Student: The target is a radical SAM core domain-containing protein from Euryarchaeota: MLRSRGNLDALAALLDDLPLRVFAHNVECVPRLDSVVRDPRASFEQSLTVLREARRLRPDIRIKSSIMVGLGETDEEVTQAMRMLREAGVSMITLGQYLQPGDRHLPVDRFPEPAQFQRWDRDAREMGFDAVASGPLVRSSYRAGLLWEESHGGQPVLLGGQA

The starting binder is a nanobody: DVQLVESGGGSVQAGGSLRLSCAASGKTLSIFAMGWFRQAPGKEREGVAAGSTYLGTTYYADSVKGRFTVSLDNAENTVYLQMNSLKPEDTALYYCAADTRAGGGGILVERYNYWGQGTQVTVSS

Structure prediction before any mutation:
Amino acid sequence: MLRSRGNLDALAALLDDLPLRVFAHNVECVPRLDSVVRDPRASFEQSLTVLREARRLRPDIRIKSSIMVGLGETDEEVTQAMRMLREAGVSMITLGQYLQPGDRHLPVDRFPEPAQFQRWDRDAREMGFDAVASGPLVRSSYRAGLLWEESHGGQPVLLGGQA
Amino acid sequence: DVQLVESGGGSVQAGGSLRLSCAASGKTLSIFAMGWFRQAPGKEREGVAAGSTYLGTTYYADSVKGRFTVSLDNAENTVYLQMNSLKPEDTALYYCAADTRAGGGGILVERYNYWGQGTQVTVSS
Repeated sequence: MLRSRGNLDALAALLDDLPLRVFAHNVECVPRLDSVVRDPRASFEQSLTVLREARRLRPDIRIKSSIMVGLGETDEEVTQAMRMLREAGVSMITLGQYLQPGDRHLPVDRFPEPAQFQRWDRDAREMGFDAVASGPLVRSSYRAGLLWEESHGGQPVLLGGQA
Repeated sequence: DVQLVESGGGSVQAGGSLRLSCAASGKTLSIFAMGWFRQAPGKEREGVAAGSTYLGTTYYADSVKGRFTVSLDNAENTVYLQMNSLKPEDTALYYCAADTRAGGGGILVERYNYWGQGTQVTVSS
């Protein structure tokens, strides 16, 4: 959606004008890996700022994010990133396996076992996320409409952008 | 469930210092904020200082800014309140509180769903 860190005014205008029920803004990776994984102008902290501001501006909507794993993070770092997202007001989360798009992209560091994805699913639900999808085949947009229906029931609306 | 145990209250002369601590224990729950609240006789309970656990934000009532410092030890699930330059109007029963529902932090009483029994702070002139 909004990738520029310095445009909170644009976020406010967007949220005012749309019949939005879910705002999505993906953090992509744990905070430690920002500089390796993300665009140099993006960061986990900038994403948290966007997510917190969306919650403040529209307390009536649900906030979603996602994390890719297998980029060099530890299991505990994933759990801590989820805690940070939950504290910031995120209530819908997906966890999926990073797959290398081509030779010039980061190699896959690991493939967590399905049981680990199940543990993260349980952890997220215990933290209070009410819509969770965690698994090796889960993509950031995976079942977004179903996650919305699971948490609220109703018409899906525009999710926040990322690619 | 979370149990909160406060300590460190007592009597002190105006201008003095006290340090409160509160340890949280119980079932494995994420605690998203811990804070301190106080209630003087005949008054409503009010927020004093609080800290968010994973994002590191701190909050203070205007009446205590510059004099009180809240800090969290996340490894021990413990919140501290360092109270300096104490005044007689700081006299109150001080409560520790925890938020396990990610209510947004801050020093609003309604954001907190677990409470300690309180520890008395008395500041004499």

How does it sit on the target?

Tutor: All structures and binding effects here come from computation, not measurement. Numbering is sequential along each chain, not by an antibody scheme.

The nanobody sits on a helical patch. In CDR2, S52 and the backbones of Y54 and L55 hydrogen-bond to target E87. Y54 lies against target R83, M84 and E87, and L55 against target R52, M84, E87 and A88. F32 in CDR1 rests on target R86, E87 and M127. A102 in CDR3 touches target R86 and makes a backbone hydrogen bond to target R55.

Student: Taking each mutant against its parent, the best design so far, what do Y54R and L55D do?

Tutor: Predicted binding is greatly reduced. Both original side chains cover target M84, and with charges in their place the model finds no reliable pose. Losing that nonpolar cover is a plausible cause.

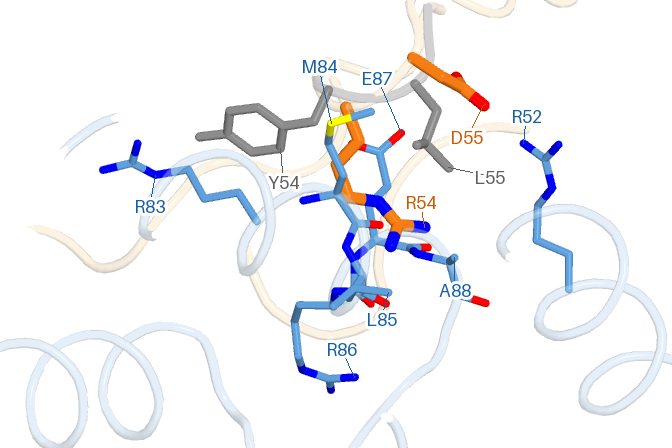
Y54R and L55D laid onto the parent's pose near target R52, M84 and E87, with old side chains gray, new ones orange and target residues blue. These views use one predicted model apiece and draw its polar contacts as dashes; some don't hold up in repeat predictions, and the text doesn't count them.

Student: What about F32N with Y54D?

Tutor: That mutant is far less likely to bind, by the model. The rings flanking target E87 become small polar groups, and the placement becomes uncertain. The aspartate may also repel E87.

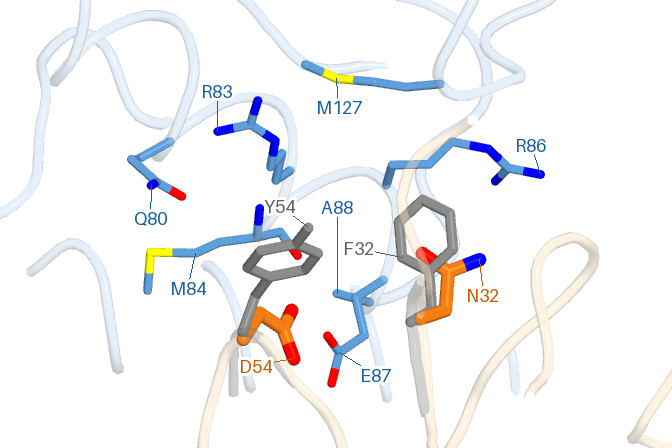
F32N and Y54D on the parent's pose, beside target R83, E87 and M127.

Student: And T53V with L55P?

Tutor: The pair is expected to hurt badly. T53 only grazes target E87, whereas L55 bonds to it through the backbone. Proline lacks an amide hydrogen and constrains the loop, which could explain why no convincing complex emerges.

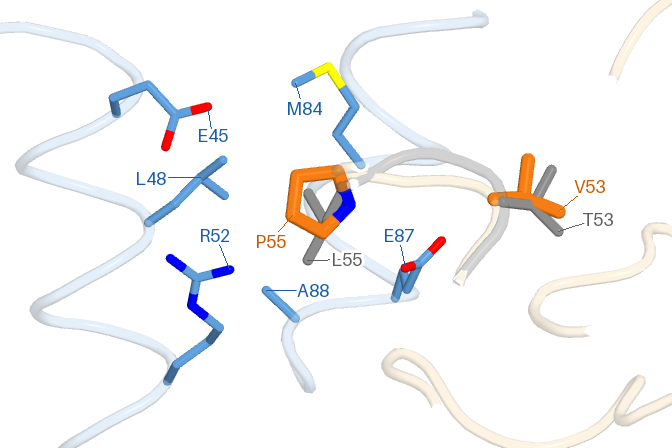
T53V and L55P overlaid on the parent's pose near target R52, M84 and E87.

Student: How do R101N and G104L in CDR3 fare?

Tutor: They are predicted to be very harmful, leaving no settled pose. R101 merely brushes target R86, and G104 target R55, so the contacts don't explain it. The loop may need glycine's flexibility.

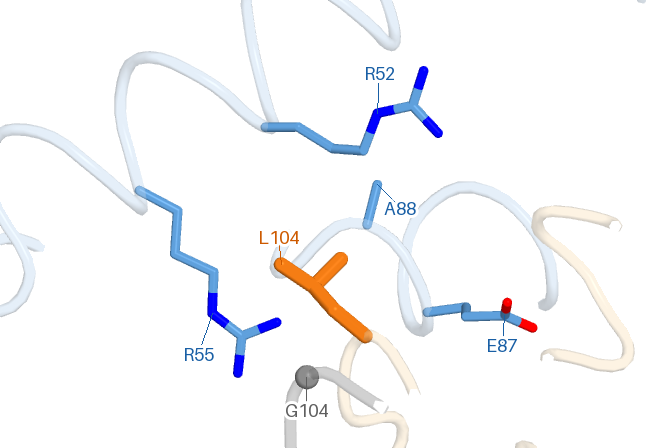
G104L on the parent's pose, near target R52, R55 and E87.

Student: What happens with S30Q and S52F?

Tutor: Predicted binding falls sharply, and the pose is doubtful. S30 lies at the rim, just reaching target R83 and M127. S52 hydrogen-bonds to target E87, so a bulky ring with no hydroxyl there is the likelier culprit.

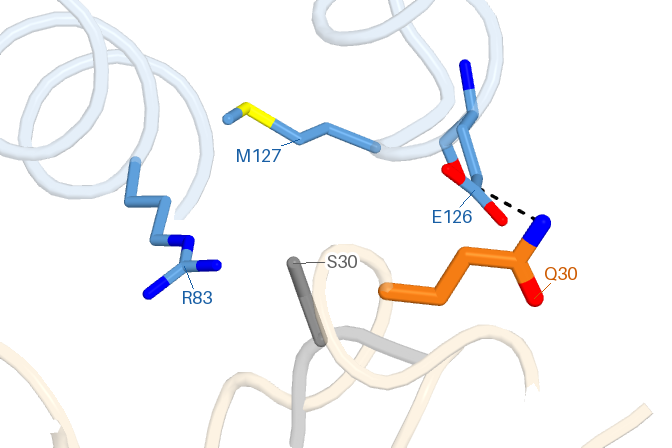
S30Q beside target R83, E126 and M127.

Student: And Y54Q with G104P?

Tutor: The model makes this mutant much less likely to bind and cannot place it reliably. Glutamine removes the ring from target R83 and M84, while proline stiffens CDR3 near target R55. Either could be responsible.

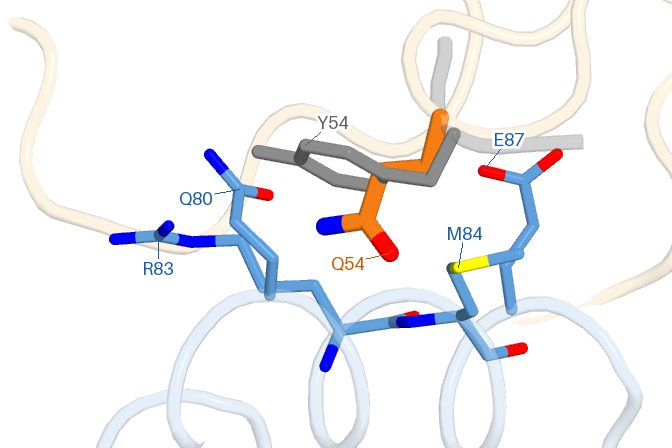
Y54Q laid onto the parent's pose by target R83, M84 and E87.

Student: What of L55M and A102D?

Tutor: They are expected to hurt greatly, with no clear pose remaining. Methionine is nonpolar but may fill leucine's place by target M84 and A88 less snugly. Aspartate might seem suited to target R55 and R86, yet may not fit where alanine does.

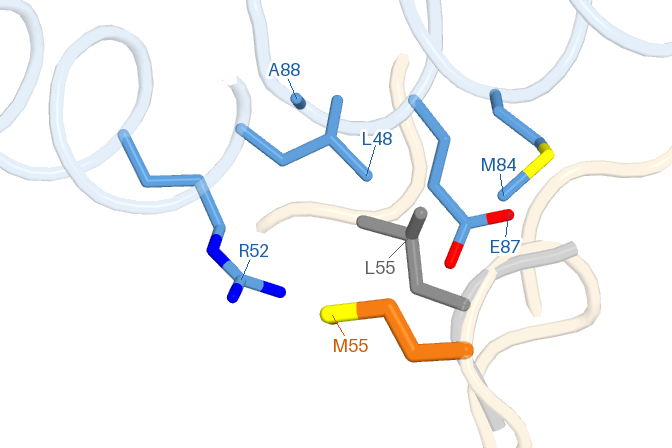
L55M on the parent's pose, among target L48, M84 and A88.

Student: How about S30T with L55I?

Tutor: Predicted binding is improved, and this mutant becomes the parent. I55 keeps leucine's contacts and also reaches target L48, while T30 has no lasting contact. Elsewhere, binder S52 now nestles against target E87 and binder T57 hydrogen-bonds to target R52, though F32 loses target M127. Isoleucine's branching may suit this nonpolar patch, but neither mutation is tested alone.

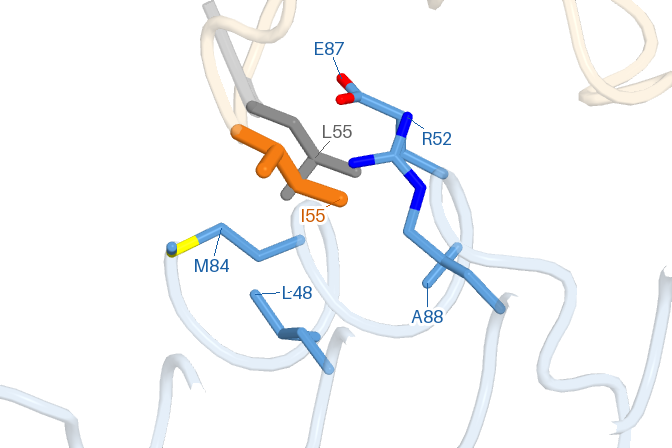
L55I among target L48, R52, M84, E87 and A88.

Student: What do Y54Q and I55V do to that parent?

Tutor: They are predicted to be highly harmful, and the binder has no dependable placement. Valine is shorter and may not reach target L48, while glutamine again takes the ring away from target R83 and M84.

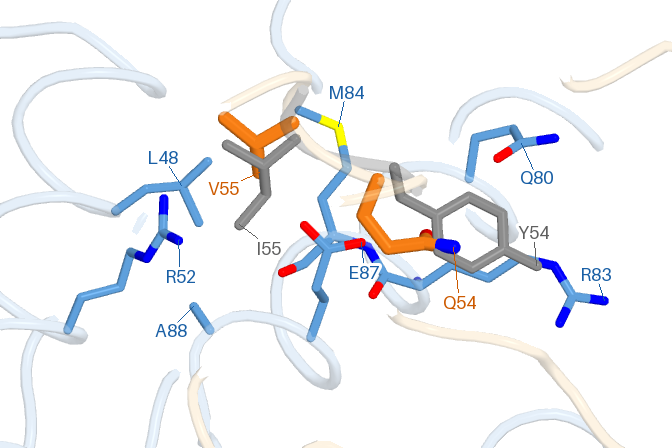
Y54Q and I55V overlaid on the parent's pose near target L48, R83 and M84.

Student: And S52T with T53S?

Tutor: This swap is expected to help, and both mutations are carried forward. Binder position 52 still touches and hydrogen-bonds to target E87. Position 53 keeps a backbone bond to E87 that the parent already has. The unchanged contacts don't explain the gain; moving a methyl group might subtly settle the loop.

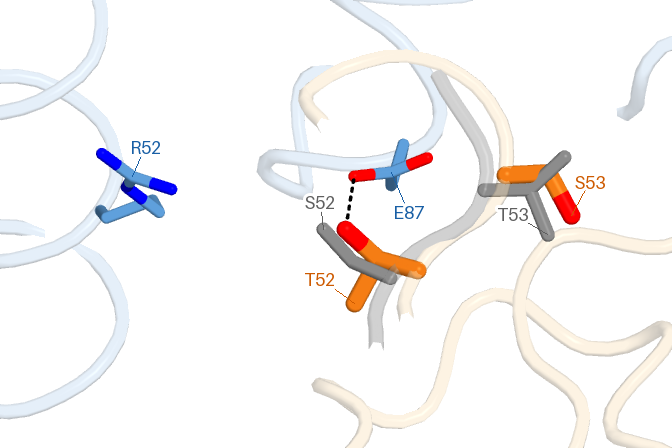
S52T and T53S beside target R52 and E87.

Student: What about F32L and Y54H?

Tutor: Predicted binding is much reduced, with no trustworthy pose. In the parent, F32 lies on target R86 and E87, and Y54 on target R83 and M84. Leucine lacks a flat face and histidine is smaller and more polar than tyrosine, so both may cover these residues poorly.

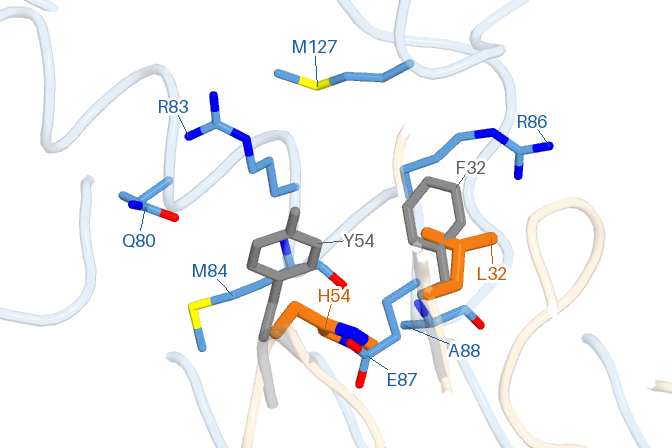
F32L and Y54H on the parent's pose, near target R83, M84, R86 and E87.

Student: How does T52N with T57I come out?

Tutor: It is far less likely to bind, by the model, and its position is unresolved. Binder T52 hydrogen-bonds to target E87, and T57 to target R52. Isoleucine's side chain cannot hydrogen-bond, and asparagine's may have unsuitable geometry.

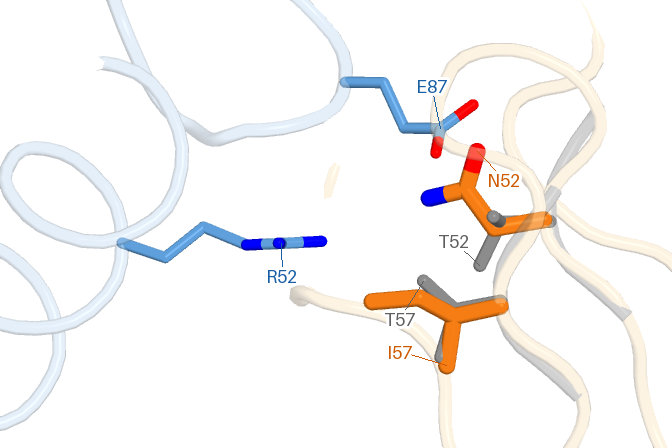
T52N and T57I laid onto the parent's pose by target R52 and E87.

Student: And T52R with S53T?

Tutor: These are expected to hurt severely. Threonine at 53 makes the backbone bond to target E87 in an earlier parent, so suspicion falls on the arginine. Its charge complements E87, but it is probably too long to replace the short-range bond from T52, and no firm pose is found.

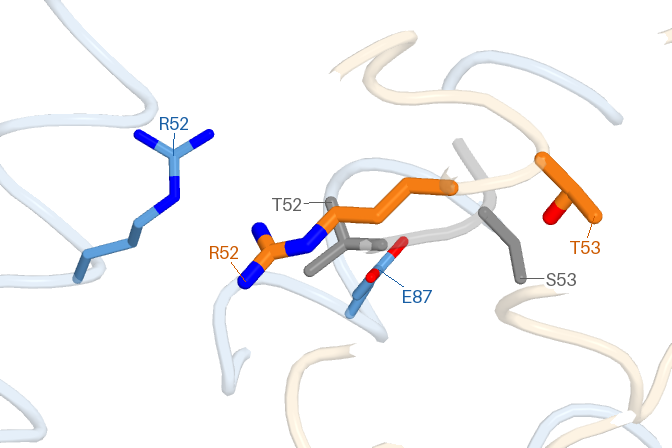
T52R and S53T near target R52 and E87.

Student: What do Y54E and A102Y do?

Tutor: They reduce predicted binding greatly and leave the pose in doubt. Glutamate replaces the ring on target R83 and M84 and brings negative charge near target E87. Tyrosine may crowd alanine's spot by target R55 and R86.

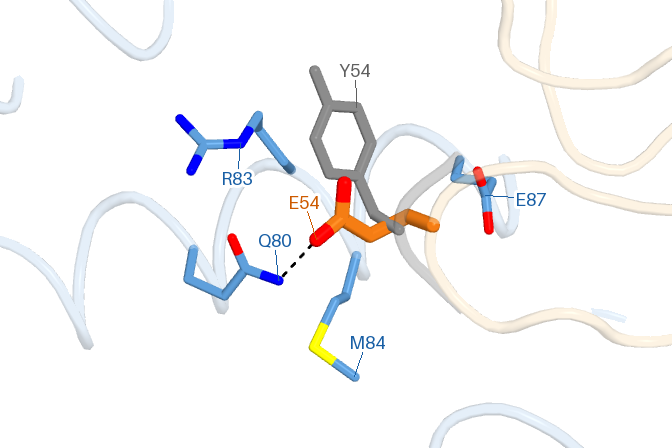
Y54E beside target Q80, R83, M84 and E87.

Student: What about T28K with Y54F?

Tutor: The pair is predicted to be helpful and joins the parent. Binder position 28 makes no persistent contact before or after. F54 keeps target R83, M84 and the backbone bond to E87, and regains close contact with E87. The tyrosine hydroxyl thus looks dispensable, though the gain cannot be assigned to either mutation.

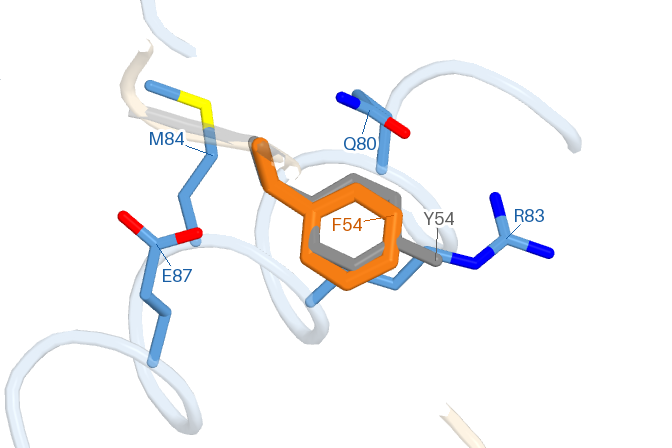
Y54F with target Q80, R83, M84 and E87.

Student: And S53R with F54W?

Tutor: Predicted binding is reduced, so the parent stays. Both backbone bonds to target E87 survive, and tryptophan keeps the ring's contacts while adding target Q80, so the contacts don't explain the loss. The larger ring may fit awkwardly, or arginine may be unwelcome near this arginine-rich surface.

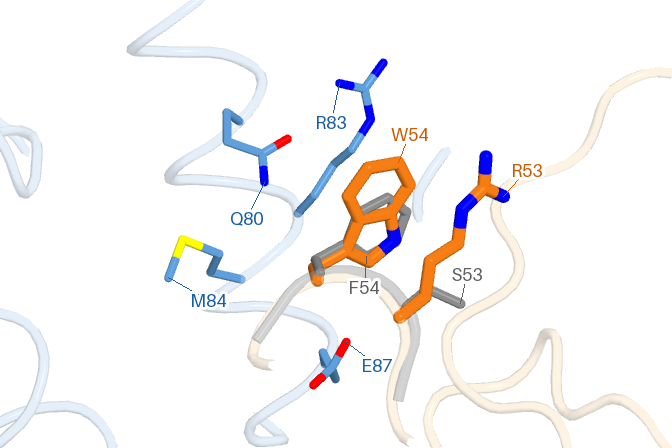
S53R and F54W near target Q80, R83, M84 and E87.

Student: Which design is best overall?

Tutor: The one carrying T28K, S30T, S52T, T53S, Y54F and L55I. By the model, it is far more likely to bind than the start, and its interface is confidently predicted: DVQLVESGGGSVQAGGSLRLSCAASGKKLTIFAMGWFRQAPGKEREGVAAGTSFIGTTYYADSVKGRFTVSLDNAENTVYLQMNSLKPEDTALYYCAADTRAGGGGILVERYNYWGQGTQVTVSS

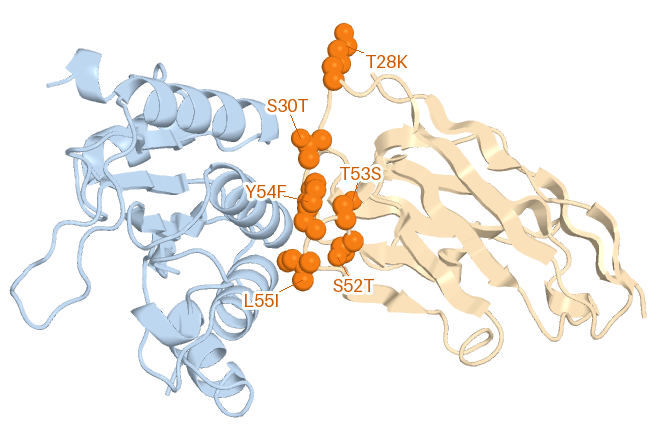
The whole final complex, with the target pale blue, the binder pale orange and side chains that differ from the start as orange spheres.

Student: What does this target want from a binder?

Tutor: The predictions favor a CDR2 wrapped around target E87, with a small hydroxyl side chain at binder position 52 and backbone hydrogen bonds from 53 to 55. Threonine at 52 with serine at 53 is the preferred pairing. They favor phenylalanine at 54, over target R83 and M84, and isoleucine at 55, against target L48, M84 and A88. Around that core, the best design keeps aromatic F32 on target R86, E87 and M127, T57 bonded to target R52, and small A102 against target R86.

Since the mutations come in pairs, the warnings are inferences: avoid bulk at binder position 52, charged or strongly polar replacements at 54, charge or proline at 55, loss of the ring at 32, and larger or stiffer residues at 102 and 104. Even methionine and valine at 55 appear only in disfavored mutants, so shape seems to matter as well as nonpolar character.